User: The target is a DUF6455 domain-containing protein from Paracoccaceae.

Target sequence: MIGYSETPLAWGLTRGMARVLGVNLAAAVVEGWLSRKELGHLVDRCEACSQKAACSAWLATAAGGPCPPVFCPNKSALEVLSLRH

Starting minibinder sequence: SEEEEILKEYAKFFSEEGVATLRRFVDFYKNNAHIFPEASKIESEEEFEDWIIREAAEHYVLYIIVHSPGMSAKKVEVIRRRAQKIAKEILAQ

Predicted complex (target, then binder):
Amino acid sequence: MIGYSETPLAWGLTRGMARVLGVNLAAAVVEGWLSRKELGHLVDRCEACSQKAACSAWLATAAGGPCPPVFCPNKSALEVLSLRH
Amino acid sequence: SEEEEILKEYAKFFSEEGVATLRRFVDFYKNNAHIFPEASKIESEEEFEDWIIREAAEHYVLYIIVHSPGMSAKKVEVIRRRAQKIAKEILAQ
Repeated sequence: MIGYSETPLAWGLTRGMARVLGVNLAAAVVEGWLSRKELGHLVDRCEACSQKAACSAWLATAAGGPCPPVFCPNKSALEVLSLRH
Repeated sequence: SEEEEILKEYAKFFSEEGVATLRRFVDFYKNNAHIFPEASKIESEEEFEDWIIREAAEHYVLYIIVHSPGMSAKKVEVIRRRAQKIAKEILAQ
């Protein structure tokens, strides 16, 4: 609770990256593919990420690949979720 | 009704403090739409406001989910609709 970030930017980047991969984070939690704890970790990794500007630029160009950029700390986690649908 | 019971269960997220949090989300999407390529394609002000409302509400749903065990698809739908209503009211101010 204390220290948990409510900053909209980290959440926005997490949601944006998930959307590019076709991942609905709320549905993933409800269907049991993603725990609430792991959802928090996705956002925490974005909050701590030093590449937010690069992430924003990547998202803004509607990058054509199905893969998150290599620098993304959530790349592996989001790719796994995208395979589950 | 089942909807009324759900809204009562999550009432704290729609209190004055919850509305303030949702307002921060509305402001974020209003001011940071460039991060989202689908938003850059929207030319209508009405359609852009609808986009802000939907995005802020979805963001708020995730915020509630992180803080609430036992979320179901039905509960998500109910809280999404209430968040959208409030986000619309916020944007109209």

Reply: Every structure and binding outcome here is a prediction, and none is measured.

User: What do E55Q and P69W do to the starting binder?

Reply: The pair is predicted to be deleterious. Binder Glu55, in helix 4, forms salt bridges with target Arg15 and Arg19, whereas Gln55 offers only hydrogen bonds. Binder Trp69 rests against target Arg36, as the loop proline does. Trading charge pairs for neutral polar contacts may be the cost, though neither swap is tested alone.

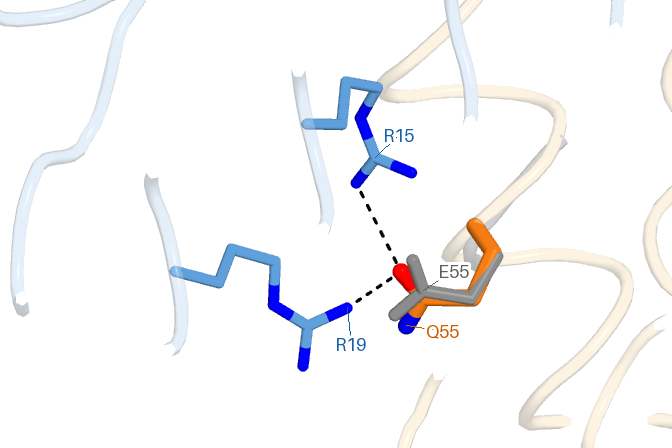
E55Q beside target Arg15 and Arg19, with the old side chain gray, the new one orange and the target's residues blue. Only one of the repeated predictions is pictured each time, with dashes for its possible hydrogen bonds; the text follows the consensus of the predictions, so the two can differ.

User: How about V66L with P69D?

Reply: This candidate is predicted to be neutral, so the starting design stays. In helix 4, Leu66 keeps valine's contacts with target Trp11 and Leu39, and Asp69 forms a salt bridge with target Arg36. Binder Ile65 loses its backbone hydrogen bond to that arginine, so gains and losses may cancel.

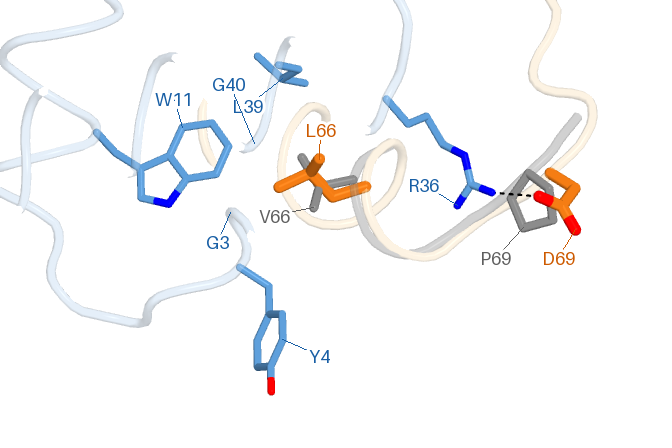
V66L and P69D near target Trp11, Arg36, Leu39 and Gly40.

User: And R24K, F25Y and E55I together?

Reply: They are predicted to be deleterious. In binder helix 2, Lys24 loses arginine's faint contact with the target, while Tyr25 still meets target Pro8. Ile55 touches target Arg15 but gives up the salt bridges, and binder Tyr29 loses its hydrogen bond to Arg15. A short, branched side chain may serve the target's arginines poorly.

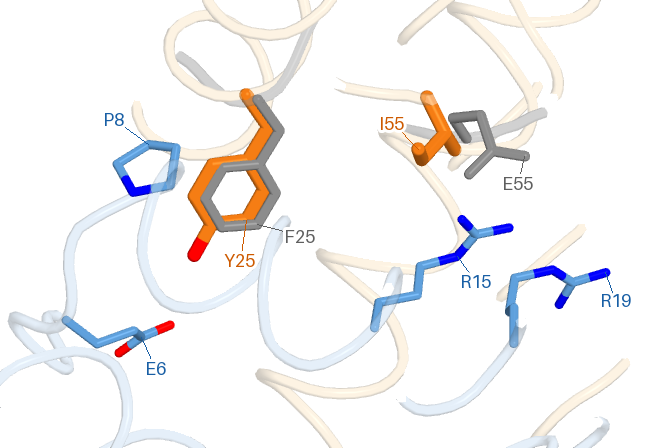
E55I and F25Y with target Glu6, Pro8, Arg15 and Arg19.

User: What happens with H34Y and V66E?

Reply: The combination is predicted to be beneficial and becomes the best design so far. Tyr34, like the histidine, only grazes target Ala60, but neighboring binder Ile35 gains a backbone-to-backbone hydrogen bond with that alanine. Glu66 keeps valine's contacts and also reaches target Gly40. Either swap could be responsible.

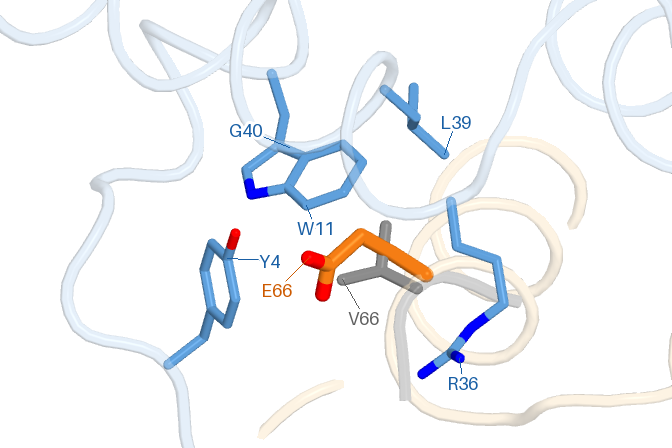
V66E among target Tyr4, Trp11, Arg36, Leu39 and Gly40.

User: On that design, what about E55D and Q84R?

Reply: Here the change is predicted to be deleterious. Asp55 still pairs with target Arg15 and Arg19, and position 84, in helix 5, has no lasting target contact either way. Binder Ile35 loses its hold on target Ser56 and Ala60. Perhaps the shorter acid reaches the arginines only by shifting the binder.

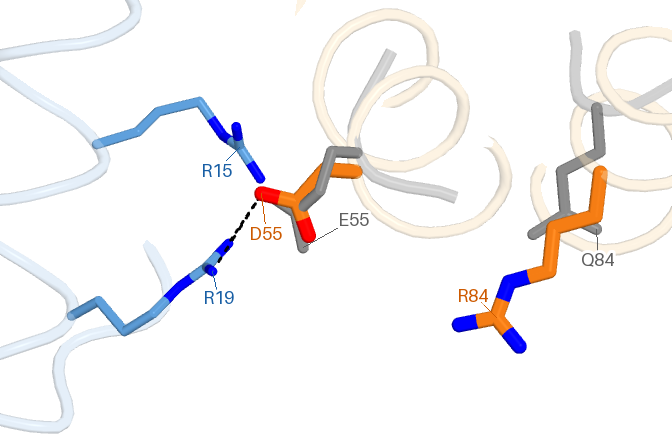
E55D and Q84R, with target Arg15 and Arg19 drawn.

User: Suppose the swaps are K12E, E55D and E66V?

Reply: That set is predicted to be deleterious. Glu12, in helix 1, loses lysine's light touch on target Ile2, and Val66 no longer reaches target Gly40. Asp55 keeps the salt bridges, yet binder Ile35 again slips from target Ser56 and Ala60. The repeat suggests that aspartate is a poor fit, without isolating it.

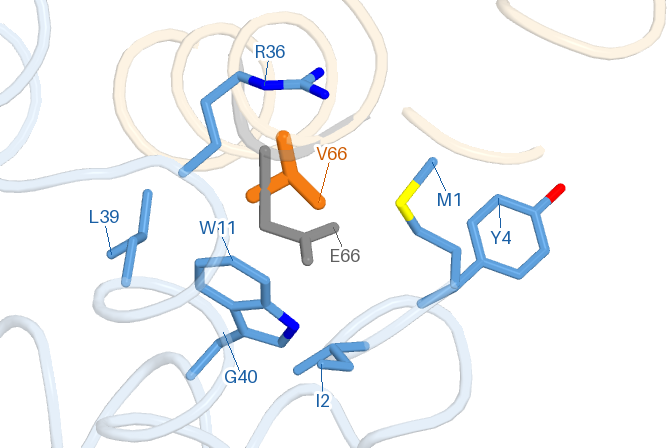
E66V with target Trp11, Arg36, Leu39 and Gly40.

User: How do K12E, H59D and Y63H fare?

Reply: They are predicted to be beneficial, and join Tyr34 and Glu66 in the best design so far. In helix 4, His59 lies against target Pro8, Trp11 and Arg15; Asp59 gives up Pro8 but forms a salt bridge with Arg15. Tyr63 hydrogen-bonds to the backbone of target Gly3, whereas His63 bonds to that of Ile2 and leans on Trp11. Binder Glu12 now contacts Ile2 too. The new charge pair and closer fit around the tryptophan plausibly help, but the credit cannot be divided.

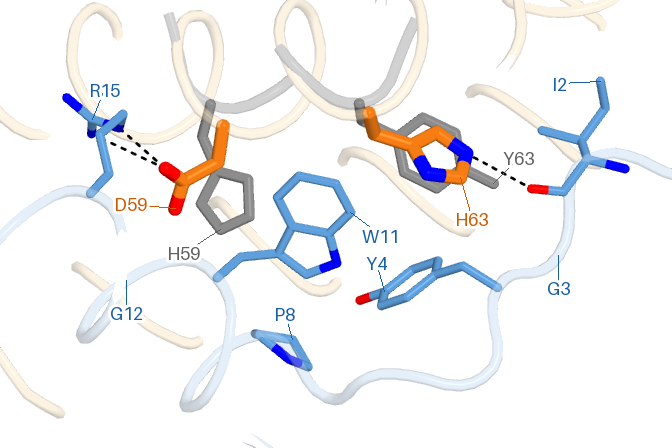
H59D and Y63H beside target Ile2, Gly3, Pro8, Trp11 and Arg15.

User: What about E55W with M71W?

Reply: This pair is predicted to be strongly deleterious. The complex cannot be modelled reliably, so there are no new contacts to read. Glu55 pairs with target Arg15 and Arg19, while loop residue Met71 only brushes target Val30. A bulky ring may not fit by the arginines, though Trp71 could also contribute.

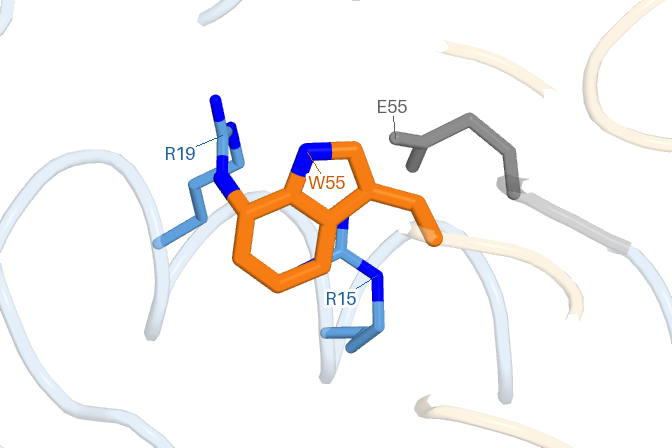
E55W with target Arg15 and Arg19.

User: And Y60F plus L62M?

Reply: The effect is predicted to be deleterious. Phe60 loses tyrosine's slight contact with target Ile2. Met62 meets the same target residues as leucine: Trp11, Leu25, Ala26 and Leu39. Elsewhere, binder Arg24 leaves target Pro8 and binder Glu66 leaves Leu39. Leucine's shape may suit this hydrophobic patch better, but the contacts give no clear cause.

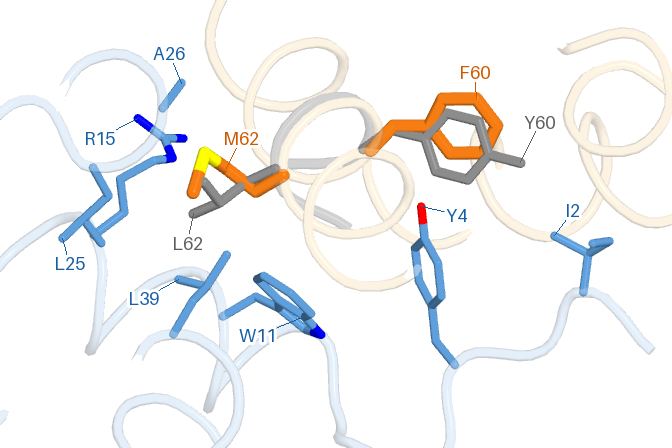
L62M and Y60F near target Ile2, Trp11, Leu25, Ala26 and Leu39.

User: What do E55M and E66V do?

Reply: Together they are predicted to be beneficial, giving a new best design so far. Met55 gives up the salt bridges but lies along target Arg15 and Arg19, keeping the backbone hydrogen bond to Arg15. Val66 retains the glutamate's contacts, Gly40 included. Arginine has a long hydrocarbon stem, and flexible, nonpolar methionine may cover these stems better than glutamine or isoleucine can. Valine may also suit target Trp11 and Leu39 better than an acid does.

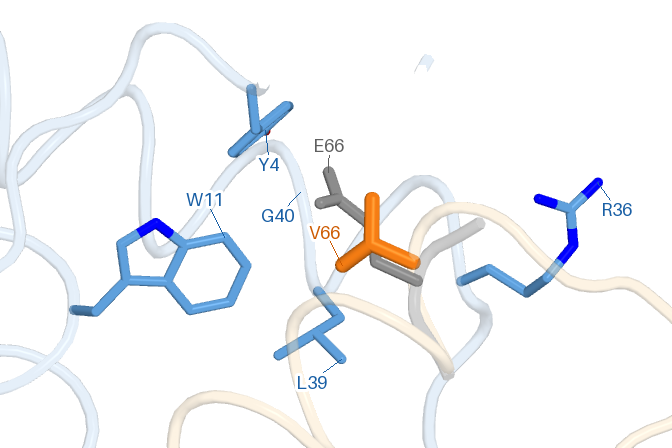
E66V beside target Tyr4, Trp11, Arg36, Leu39 and Gly40.

User: Starting from there, how about E17M and F28L?

Reply: These helix 2 swaps are predicted to be deleterious. Met17 still touches target Ile2, and Leu28 still touches target Pro8 and Leu9. However, binder Met55 loses its packing against target Arg15, and binder Ile65 against Leu39. The smaller leucine may support the interface less well than phenylalanine, though the local contacts do not show it.

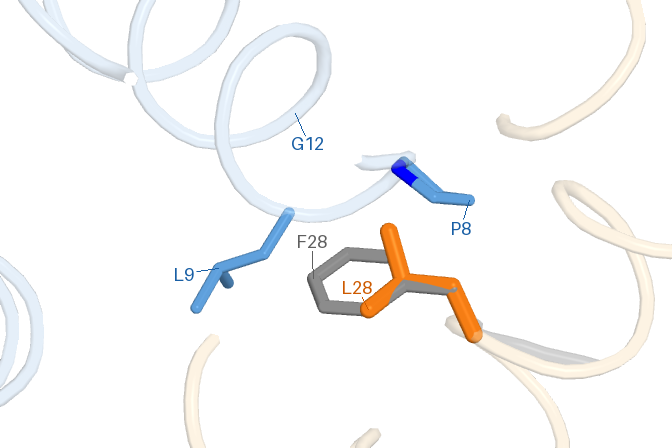
F28L against target Pro8, Leu9 and Gly12.

User: What comes of Y34S, M55K and S72K?

Reply: The candidate is predicted to be strongly deleterious. Lys55 puts a positive charge beside target Arg15 and Arg19, where methionine packs, so repulsion is a likely cause. Ser34 loses tyrosine's faint contact, and binder Ile35 detaches from target Ser56, Leu59 and Ala60, which may add to the damage. Lys72, like the serine, only skims target Val30.

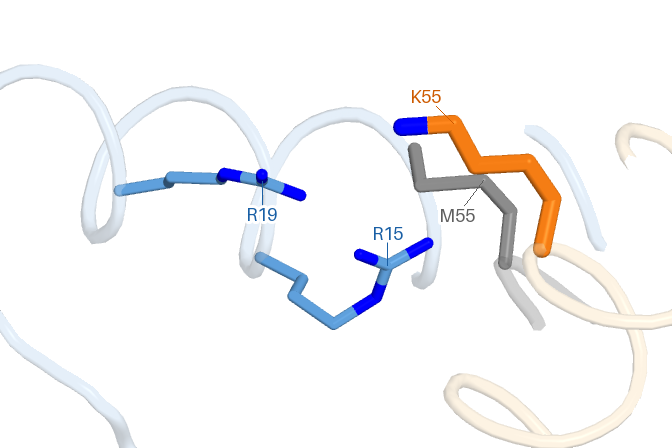
M55K next to target Arg15 and Arg19.

User: And R24Y with H63L?

Reply: This is predicted to be neutral, and the best design so far stands. Tyr24 touches target Met1, whereas the arginine touches Pro8. Leu63 keeps contact with target Trp11 but loses histidine's contacts with Ile2 and Tyr4. Binder Thr21 gains a hydrogen bond to the Ile2 backbone, perhaps replacing the one His63 provides.

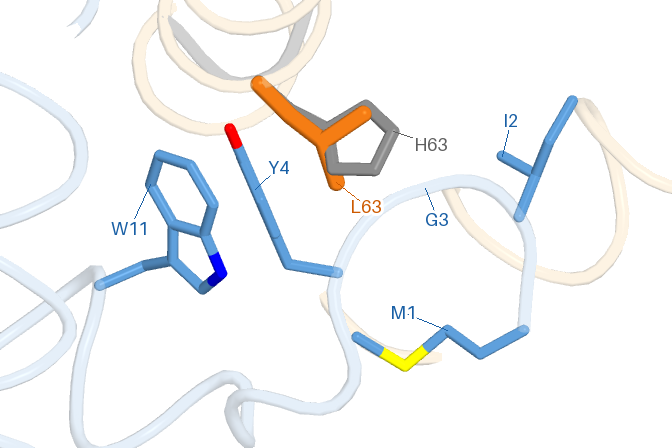
H63L with target Met1, Ile2, Gly3, Tyr4 and Trp11.

User: What about F36N, D59N and L62N?

Reply: The trio is predicted to be strongly deleterious, with no trustworthy placement on the target. Asn59 removes the charge that pairs with target Arg15, and Asn62 puts a polar amide where leucine meets target Trp11, Leu25 and Ala26. Either could be costly. Loop residue Phe36 has only glancing target contacts, but its loss might affect the binder's own fold.

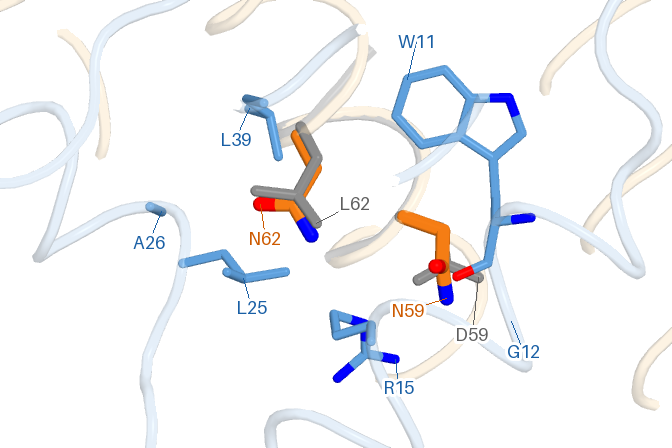
L62N and D59N laid onto the earlier design's pose, with target Trp11, Arg15, Leu25 and Ala26.

User: How do E12T and E58Q compare?

Reply: They are predicted to be neutral and are not kept. Thr12 loses contact with target Ile2, as does binder Glu17. Gln58 rests against target Arg15 just as the glutamate does. Neither the Ile2 contacts nor the charge at 58 appears essential.

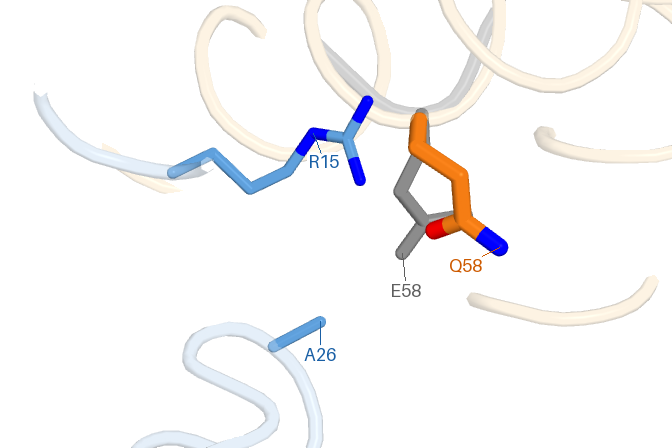
E58Q near target Arg15 and Ala26.

User: What is the effect of I35Q and V66W?

Reply: It is predicted to be strongly deleterious. Gln35 hydrogen-bonds to target Ser56 but loses isoleucine's packing with Leu59 and the backbone bond to Ala60. Trp66 keeps valine's contacts and adds target Tyr4, while binder Tyr29 and Met55 lose contacts with target Arg15. The lost hydrophobic anchor, the added bulk or both may unseat the binder.

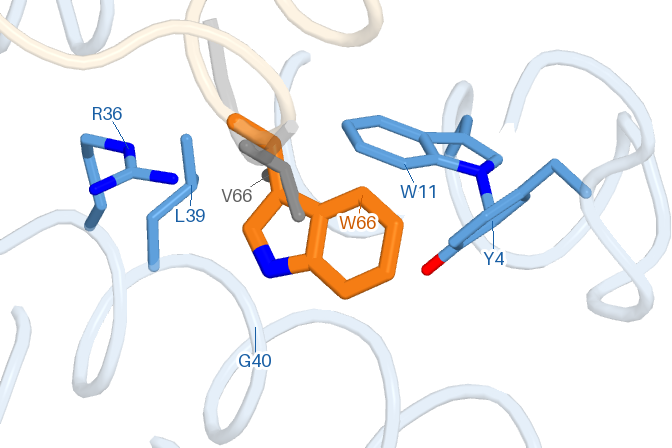
V66W among target Tyr4, Trp11, Arg36, Leu39 and Gly40.

User: Which design is best overall, and what does this target want?

Reply: The best carries K12E, H34Y, E55M, H59D and Y63H, with position 66 back to valine. It is predicted to bind far better than the start, with a confidently modelled interface.

Its sequence: SEEEEILKEYAEFFSEEGVATLRRFVDFYKNNAYIFPEASKIESEEEFEDWIIRMAAEDYVLHIIVHSPGMSAKKVEVIRRRAQKIAKEILAQ

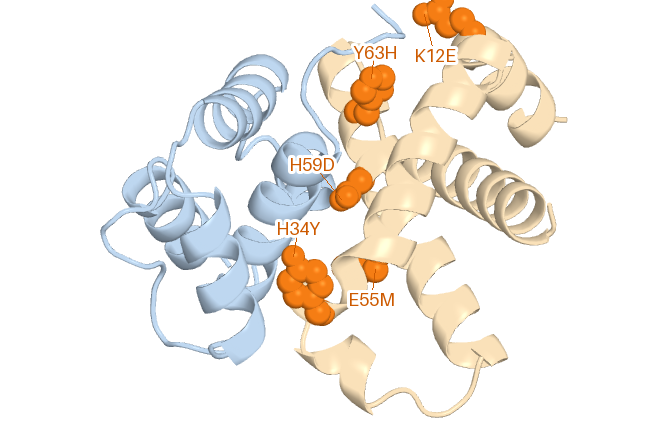
The whole final complex, with the target pale blue, the binder pale orange and side chains that differ from the start as orange spheres.

Because the swaps come in groups, each preference is an inference. The predictions favor a binder whose helix 4 covers the hydrophobic surface around target Trp11, Leu25, Ala26 and Leu39, using Leu62, Ile65 and a modest side chain such as valine at 66. The binder's backbone at 66 hydrogen-bonds to target Arg36.

At target Arg15 and Arg19, they favor charge pairing mixed with nonpolar cover: binder Asp59 and Glu38 supply salt bridges, Tyr29 a hydrogen bond and Met55 the packing. Glutamate is a workable alternative at 55.

On the flanks, they favor binder Phe25 and Phe28 by target Pro8, and hydrophobic Ile35 against target Ser56 and Leu59. Binder His63 links target Trp11 to the N-terminal loop, although contacts with that loop seem replaceable, and binder positions 12, 24, 58 and 69 tolerate some change.

The predictions most strongly disfavor candidates with lysine or tryptophan at 55, asparagines at 59 and 62, or glutamine at 35 alongside tryptophan at 66. Candidates with aspartate, glutamine or isoleucine at 55 also fall behind.